# Designing a minibinder against a GFA family protein

The target is a GFA family protein from Enterobacterales.

Target sequence: MTTFTGRCLCGECQFAVEIDELNVHACHCTLCQKWSGGIAMYMEAASAPALLRQSASPSCFTSSLQGKRYFCPGCGSPMWLLLTDSQRYFIPWTQLDLTEDVQRRLVLAAEIYTETQPAFWRLTGQYARFSGKAFEARMPHR

Starting binder sequence: GSSKYNREERENVFRAIKMIGRSAMKGDFETAFRILEMFKEISKEDKEKIREALKKGDMEYALKVLKEALGLDDELVEKIRKALN

Predicted starting complex, target first:
Amino acid sequence: MTTFTGRCLCGECQFAVEIDELNVHACHCTLCQKWSGGIAMYMEAASAPALLRQSASPSCFTSSLQGKRYFCPGCGSPMWLLLTDSQRYFIPWTQLDLTEDVQRRLVLAAEIYTETQPAFWRLTGQYARFSGKAFEARMPHR
Amino acid sequence: GSSKYNREERENVFRAIKMIGRSAMKGDFETAFRILEMFKEISKEDKEKIREALKKGDMEYALKVLKEALGLDDELVEKIRKALN
């Protein structure tokens, strides 16, 4: 478990978060595509992020029965996705303050929600691939 | 009582200080000090005391300085102490 700081594009939202593994999941679900404008690349937090005291609070949008999407009200940057049923937090990897050495150690661990992956998008290499149902079955409540 | 922090603020302070302590206990002082630096209400002098205490592994002194600088109550400090054990 490693702690990272993170920030939005404009720097006004700043946070700290604990990450268990340097694993990135490529999410192909349609909501994540619309929110990201591409393939959403998440790292899972071990616990809720801590907002730093001088930071602006992220805005929150409820995008589904279980999904809450937090973003910077100033620049619009996605900050994290909260799945309320499982209490799991997913951070776009780009929002973390990673050193070059840590970034080189990131692993693309899996592609998820592959049933909605557009035909023109593919990642080079071979990764574990899960439907949304298969992925959800692997996420016990915290 | 007049609490200095509402419930959400208390939870946030708890998480931040826990992360400072855990990072320092693993020898990741860069991360610990980066989180510490974002607390503007802590003086430069008190931040230096906290940094030195964390480098020496003196978590109790670090918590004492943090408690006084941030105005934390005994309940919150004890919660942090337990989370770091």

All structures and outcomes here are computed predictions, and none has been tested in the lab.

## Helix 5 and the contacts around target Glu18

Step 1 is D74E. The binder's Asp74 sits in helix 5 and makes no lasting contact with the target. Predicted affinity is essentially unchanged, so the starting design stays. Glu74 doesn't engage the target either, and keeping the same charge away from the interface probably alters very little.

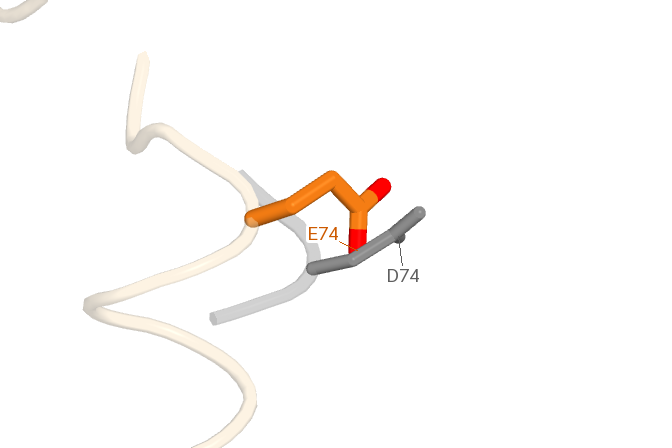
D74E, with the old side chain in gray and the new one in orange; target residues, blue in these close-ups, are too distant to appear here. Throughout, dashed lines are the polar contacts of just the one model drawn; some don't hold up in repeat predictions, and the text doesn't count them.

Step 2, M19N, is in helix 1, where the binder's Met19 rests against target Thr3, Ala16, Val17, Glu18 and Ala50. Predicted binding is much weaker, and the change is dropped. The variant has no reliably modelled placement on the target. A likely reason is that short, polar asparagine cannot cover the nonpolar surfaces that a long, flexible methionine reaches.

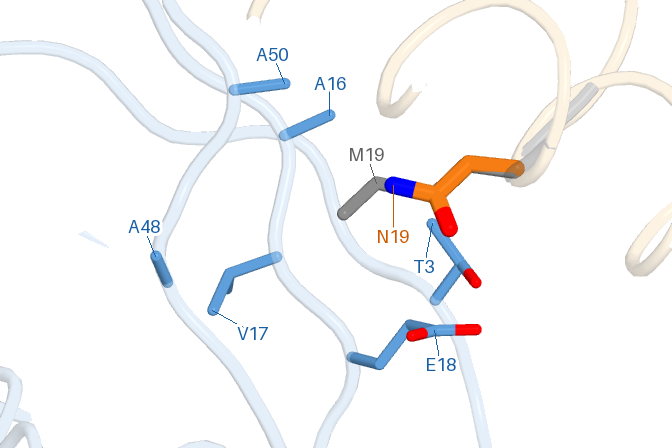
M19N laid onto the earlier design's pose, with target Thr3, Ala16, Val17, Glu18, Ala48 and Ala50.

Step 3 makes K18L next door, where the binder's Lys18 only grazes target Glu18. The variant scores below the starting design and is set aside. Its docking is uncertain, so there are no new contacts to interpret. Lysine may offer a loose attraction to the target's glutamate that leucine cannot, though so faint a contact is thin evidence.

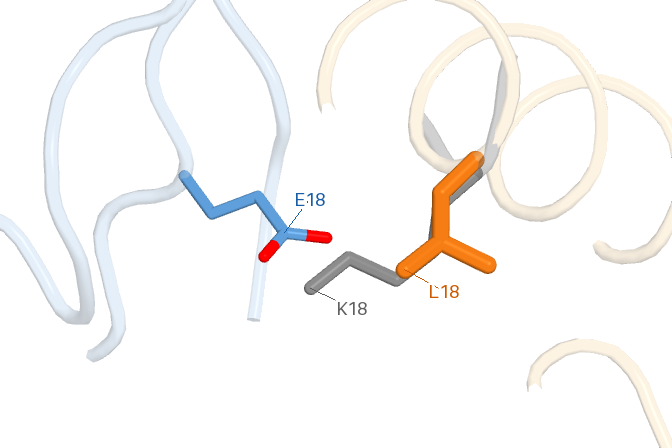
K18L beside target Glu18.

Step 4 combines Y5D and R22M. The binder's Tyr5 lies in a loop with no regular target partner, while Arg22, in helix 1, forms a salt bridge with target Glu18. Predicted affinity falls sharply, and neither change is kept. The complex can no longer be modelled with confidence. Losing the salt bridge is a plausible cause, since methionine is uncharged, but the effect of Y5D cannot be separated out.

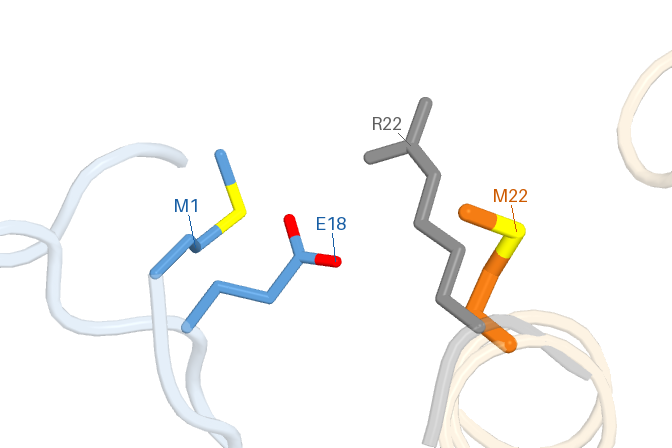
R22M with target Met1 and Glu18.

## The patch around target Leu52

Step 5 is A16L. The binder's Ala16, in helix 1, makes only glancing contact with target Ala50. Predicted affinity rises sharply, and this becomes the best design so far. Leu16 lies against a stretch of target loop made up of Ala50, Leu51, Leu52 and Arg53. Meanwhile, binder Arg15 loses its packing against target Ala48, and binder Met19 leaves target Ala50. Alanine apparently left a gap here, and filling it with a larger hydrophobic side chain seems to outweigh those losses.

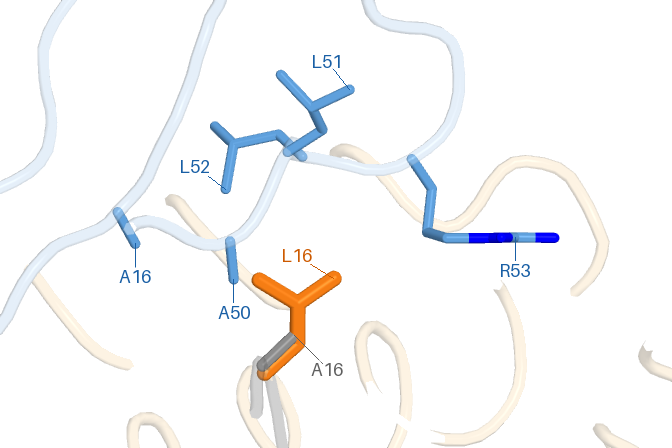
A16L among target Ala16, Ala50, Leu51, Leu52 and Arg53.

Step 6 adds I35L and E41D to the A16L design. In the binder, Ile35 of helix 2 sits against target Ala16 and Leu52, and the loop residue Glu41 forms a salt bridge with target Arg53. The pair scores far below the best design so far and is discarded. Asp41 keeps the salt bridge, but Leu35 only skims target Thr3, Thr5, Ala16 and Leu52, and binder Arg34 stops packing against target Thr5. Looser packing along helix 2 may contribute, though this step alone cannot divide the blame.

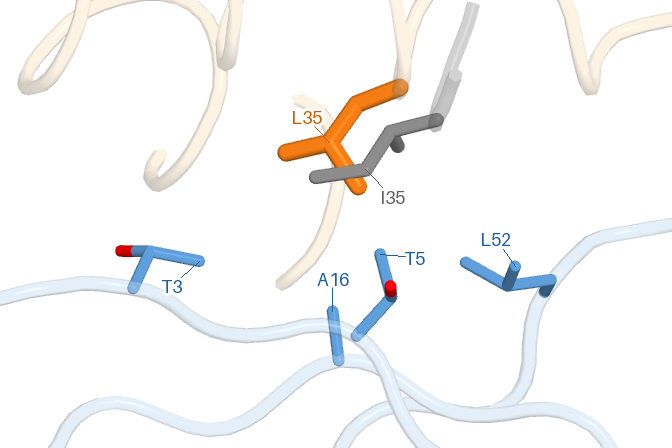
I35L with target Thr3, Thr5, Ala16 and Leu52.

Step 7, N12V, replaces a helix 1 asparagine that hydrogen bonds to the backbone of target Leu51. Predicted binding is weaker, so Asn12 stays. Val12 makes only light contact with target Ala50, Leu51 and Leu52, and binder Leu16 loses its packing against Leu51. Valine's side chain cannot form a hydrogen bond, which suggests that this spot needs a polar partner for the target backbone, even among hydrophobic side chains.

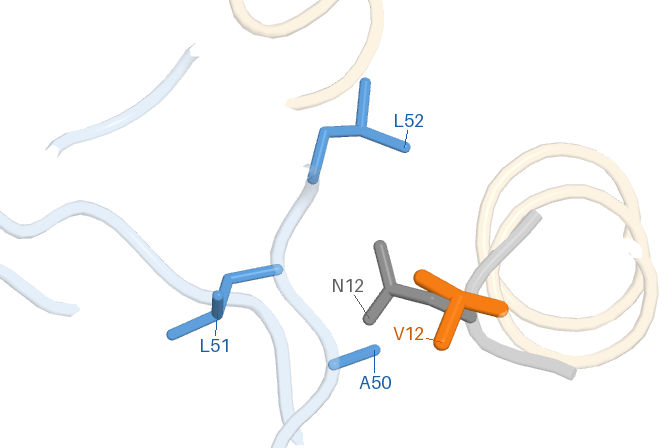
N12V next to target Ala50, Leu51 and Leu52.

Step 8 tries I35L alone, again replacing the isoleucine that meets target Ala16 and Leu52. Predicted affinity falls, and the binder keeps Ile35. Leucine once more makes only marginal contacts, and binder Met38 comes away from target Leu52. Isoleucine and leucine are the same size but branch at different carbons, so shape probably matters here. The loss is smaller than in step 6, hinting that E41D carried a cost in that pair despite keeping its salt bridge.

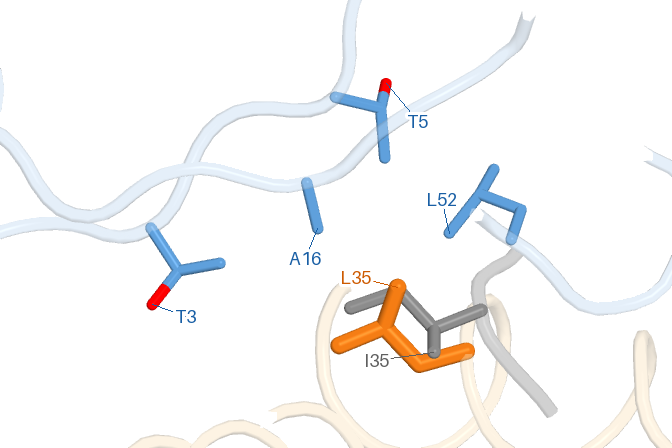
I35L as a single change, facing target Thr3, Thr5, Ala16 and Leu52.

## The target's strands and its Arg53 loop

Step 9 is M19Q. In the best design so far, Met19 spans target Thr3, Ala16, Val17 and Glu18. The variant scores far below that design and is rejected. No dependable binding arrangement emerges. Glutamine is close to methionine in length, yet it fares badly just as asparagine did, so the likelier problem is a polar amide at a site suited to a hydrophobic group.

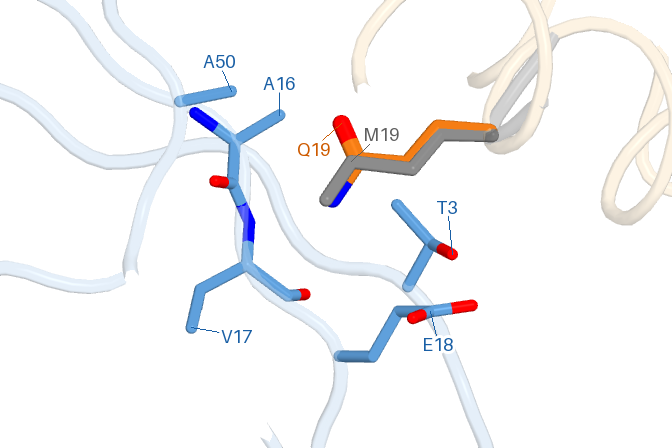
M19Q laid onto the earlier design's pose, with target Thr3, Ala16, Val17, Glu18 and Ala50.

Step 10 pairs K26Y with E41R. The binder's Lys26, in helix 1, hydrogen bonds to the backbone of target Met1, and its Glu41 pairs with target Arg53. Predicted binding is about the same, and neither change is carried forward. Tyr26 finds no steady partner, while Arg41 leans on target Gln54. Other contacts rearrange: binder Glu9, Met38 and Phe39 pick up target Arg53, Phe15 and Leu52, respectively, while binder Leu16, Met19 and Ile35 each lose some packing. The gains and losses may simply cancel.

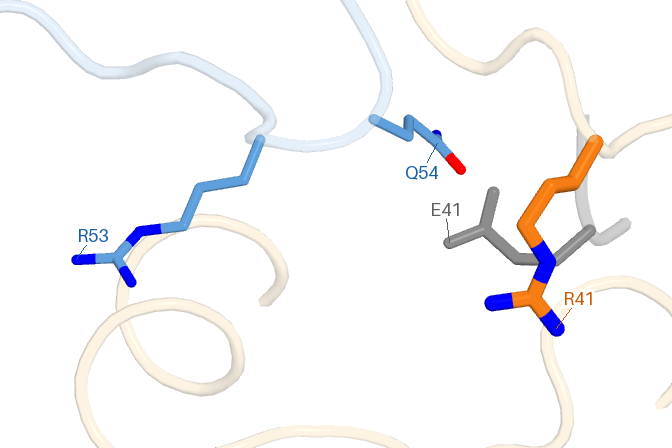
E41R beside target Arg53 and Gln54.

Step 11 makes L16V and F39I. The binder's Leu16 covers the target loop from Ala50 to Arg53, and its loop residue Phe39 lies against target Arg53. Predicted affinity falls steeply, so both changes are dropped. The binder shifts on the target, with Val16 reaching only Ala50 and Leu52 of that loop and Ile39 just brushing Leu52. Neither smaller side chain holds target Arg53. That fits the idea that position 16 needs leucine's reach, although F39I may share the responsibility.

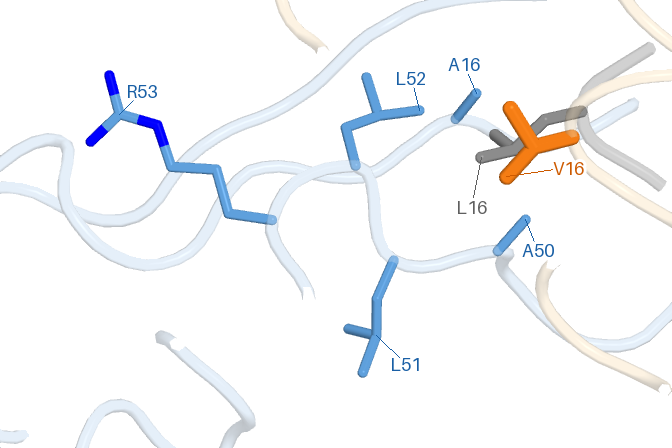
L16V with target Ala16, Ala50, Leu51, Leu52 and Arg53.

Step 12, S23N, changes a helix 1 serine that lightly touches target Thr3. It scores below the best design so far, and Ser23 is retained. Asn23 gains a hydrogen bond to target Thr3, and binder Arg34 is no longer close to the like charge of target Arg7. Both look favorable, so the contacts don't explain the result.

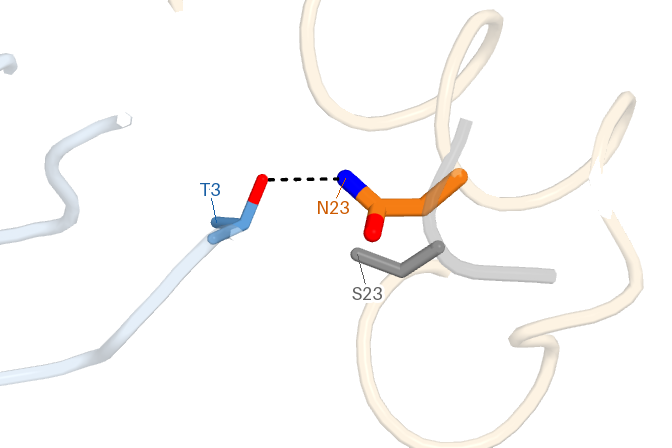
S23N next to target Thr3.

Step 13 makes two changes in helix 1, R15H and K18E. Binder Arg15 skims target Ala48, Pro49 and Ala50, and binder Lys18 grazes target Glu18. Predicted binding is weaker, and the pair is not kept. His15 retains only a faint contact with target Ala50, and the new glutamate has no steady partner. Repulsion from target Glu18 or histidine's shorter reach could be responsible. Together with K18L, this tentatively favors a positive charge at binder position 18.

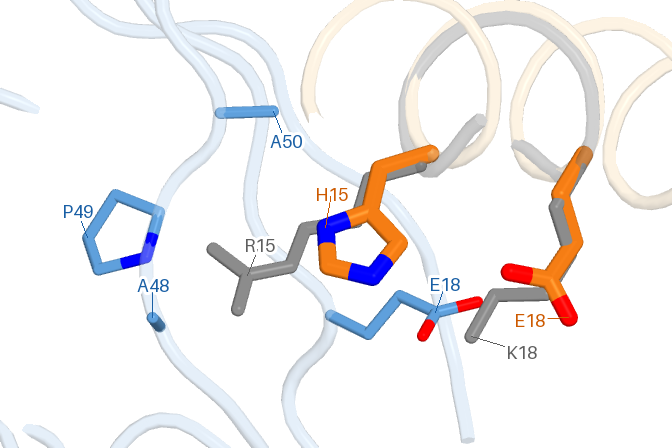
R15H and K18E with target Glu18, Ala48, Pro49 and Ala50.

## The edges of the interface

Step 14 combines K26V and L66Y. Binder Lys26 has its hydrogen bond to the backbone of target Met1, while Leu66, in helix 4, has no persistent target contact. Predicted affinity rises, and both changes join A16L in the best design so far. Neither Val26 nor Tyr66 engages the target steadily. Binder Lys40 gains packing against target Arg53, while binder Leu16 and Met19 lose target Leu51 and Val17, respectively. These contacts offer no clear explanation. The effect may be indirect, through the binder's own fold, and neither change can be credited alone.

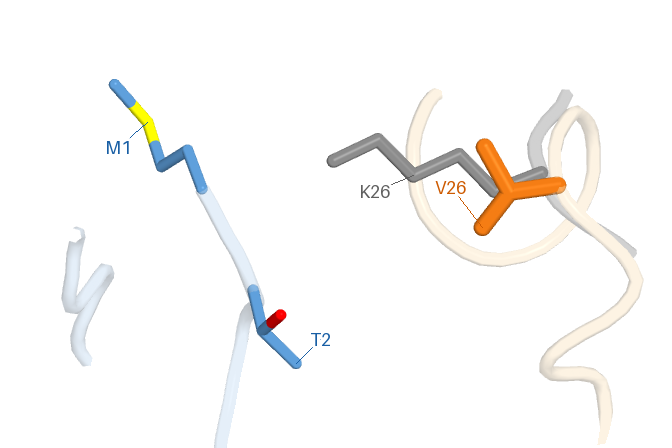
K26V near target Met1 and Thr2.

Step 15 makes E41W on this new background, where binder Glu41 both lies against target Arg53 and forms a salt bridge with it. The variant scores below the best design so far, so Glu41 stays. Trp41 settles against target Gln54 instead. Binder Leu16, Met38 and Phe39 gain packing elsewhere, but Asn12, Val13 and Leu16 all lose their hold on target Arg53. Disrupting that cluster probably costs more than the new packing returns. The salt bridge itself may be dispensable, since step 10 lost it without a net penalty, albeit alongside another change.

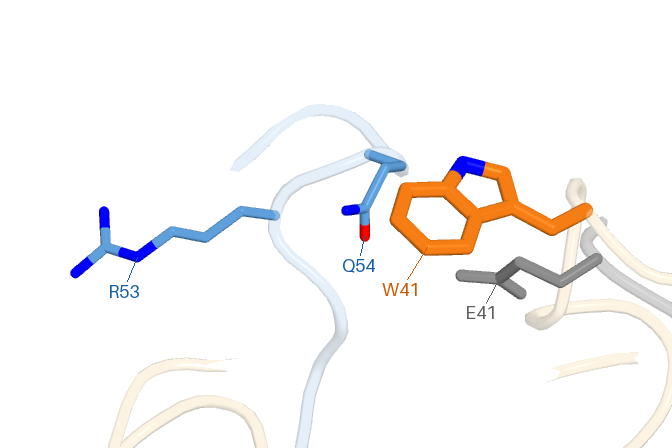
E41W beside target Arg53 and Gln54.

Step 16 is E9Q, at a helix 1 glutamate that only just reaches target Arg53. Predicted affinity holds about level, and the change is not adopted. Gln9 makes the same faint contact, suggesting that the charge at this position contributes little.

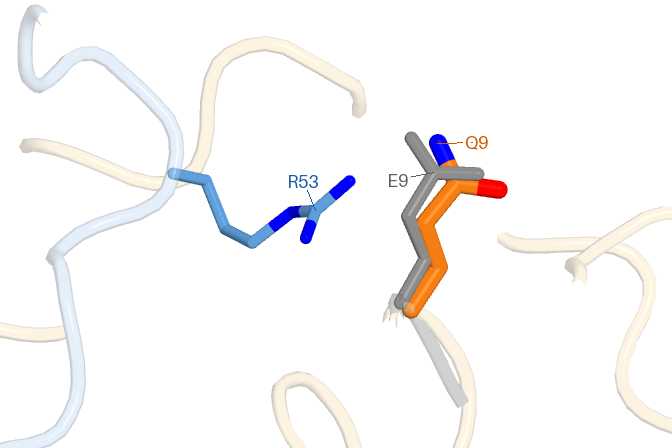
E9Q near target Arg53.

## The interface as a whole

The best design overall is the one from step 14, carrying A16L, K26V and L66Y. It scores far above the starting design, and its interface is modelled with confidence.

Final binder sequence: GSSKYNREERENVFRLIKMIGRSAMVGDFETAFRILEMFKEISKEDKEKIREALKKGDMEYALKVYKEALGLDDELVEKIRKALN

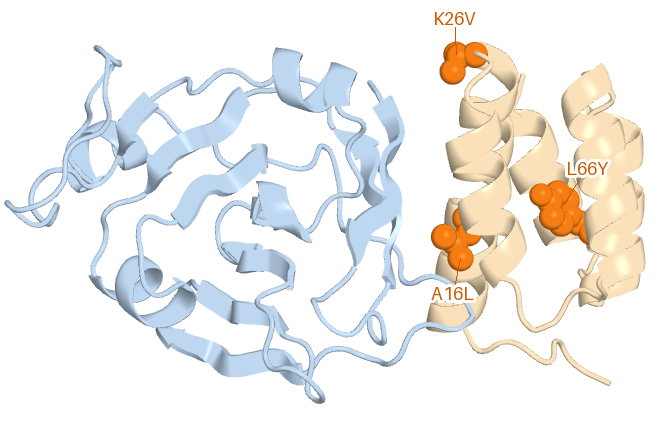
The whole final complex, with the target in pale blue, the binder in pale orange and the side chains that differ from the start as orange spheres.

The predictions favor a well-fitted hydrophobic center. On the binder, that means leucine at 16 to reach target Ala50, Leu52 and Arg53, methionine at 19 across target Thr3, Ala16 and Glu18, and isoleucine at 35 against target Thr5, Ala16 and Leu52. Binder Thr31, Arg34 and Met38 extend the interface along helix 2, but were never varied.

Around that center, the favored design keeps specific polar partners: Asn12 for the backbone of target Leu51, Arg15 for the backbone of target Ala48 and Pro49, and Arg22 for target Glu18, with Lys18 nearby. Target Arg53 is surrounded by binder Asn12, Val13, Leu16, Phe39, Lys40 and Glu41. The evidence for binder Arg15, Arg22 and Phe39 comes only from paired changes, as does that for Val26 and Tyr66.

On the binder, the predictions argue against polar amides at 19, small side chains at 16, leucine at 18 or 35, valine at 12, asparagine at 23 and tryptophan at 41. They favor filling spare room against the target's Ala50 to Arg53 loop while preserving the hydrogen bonds and charge pairs around it.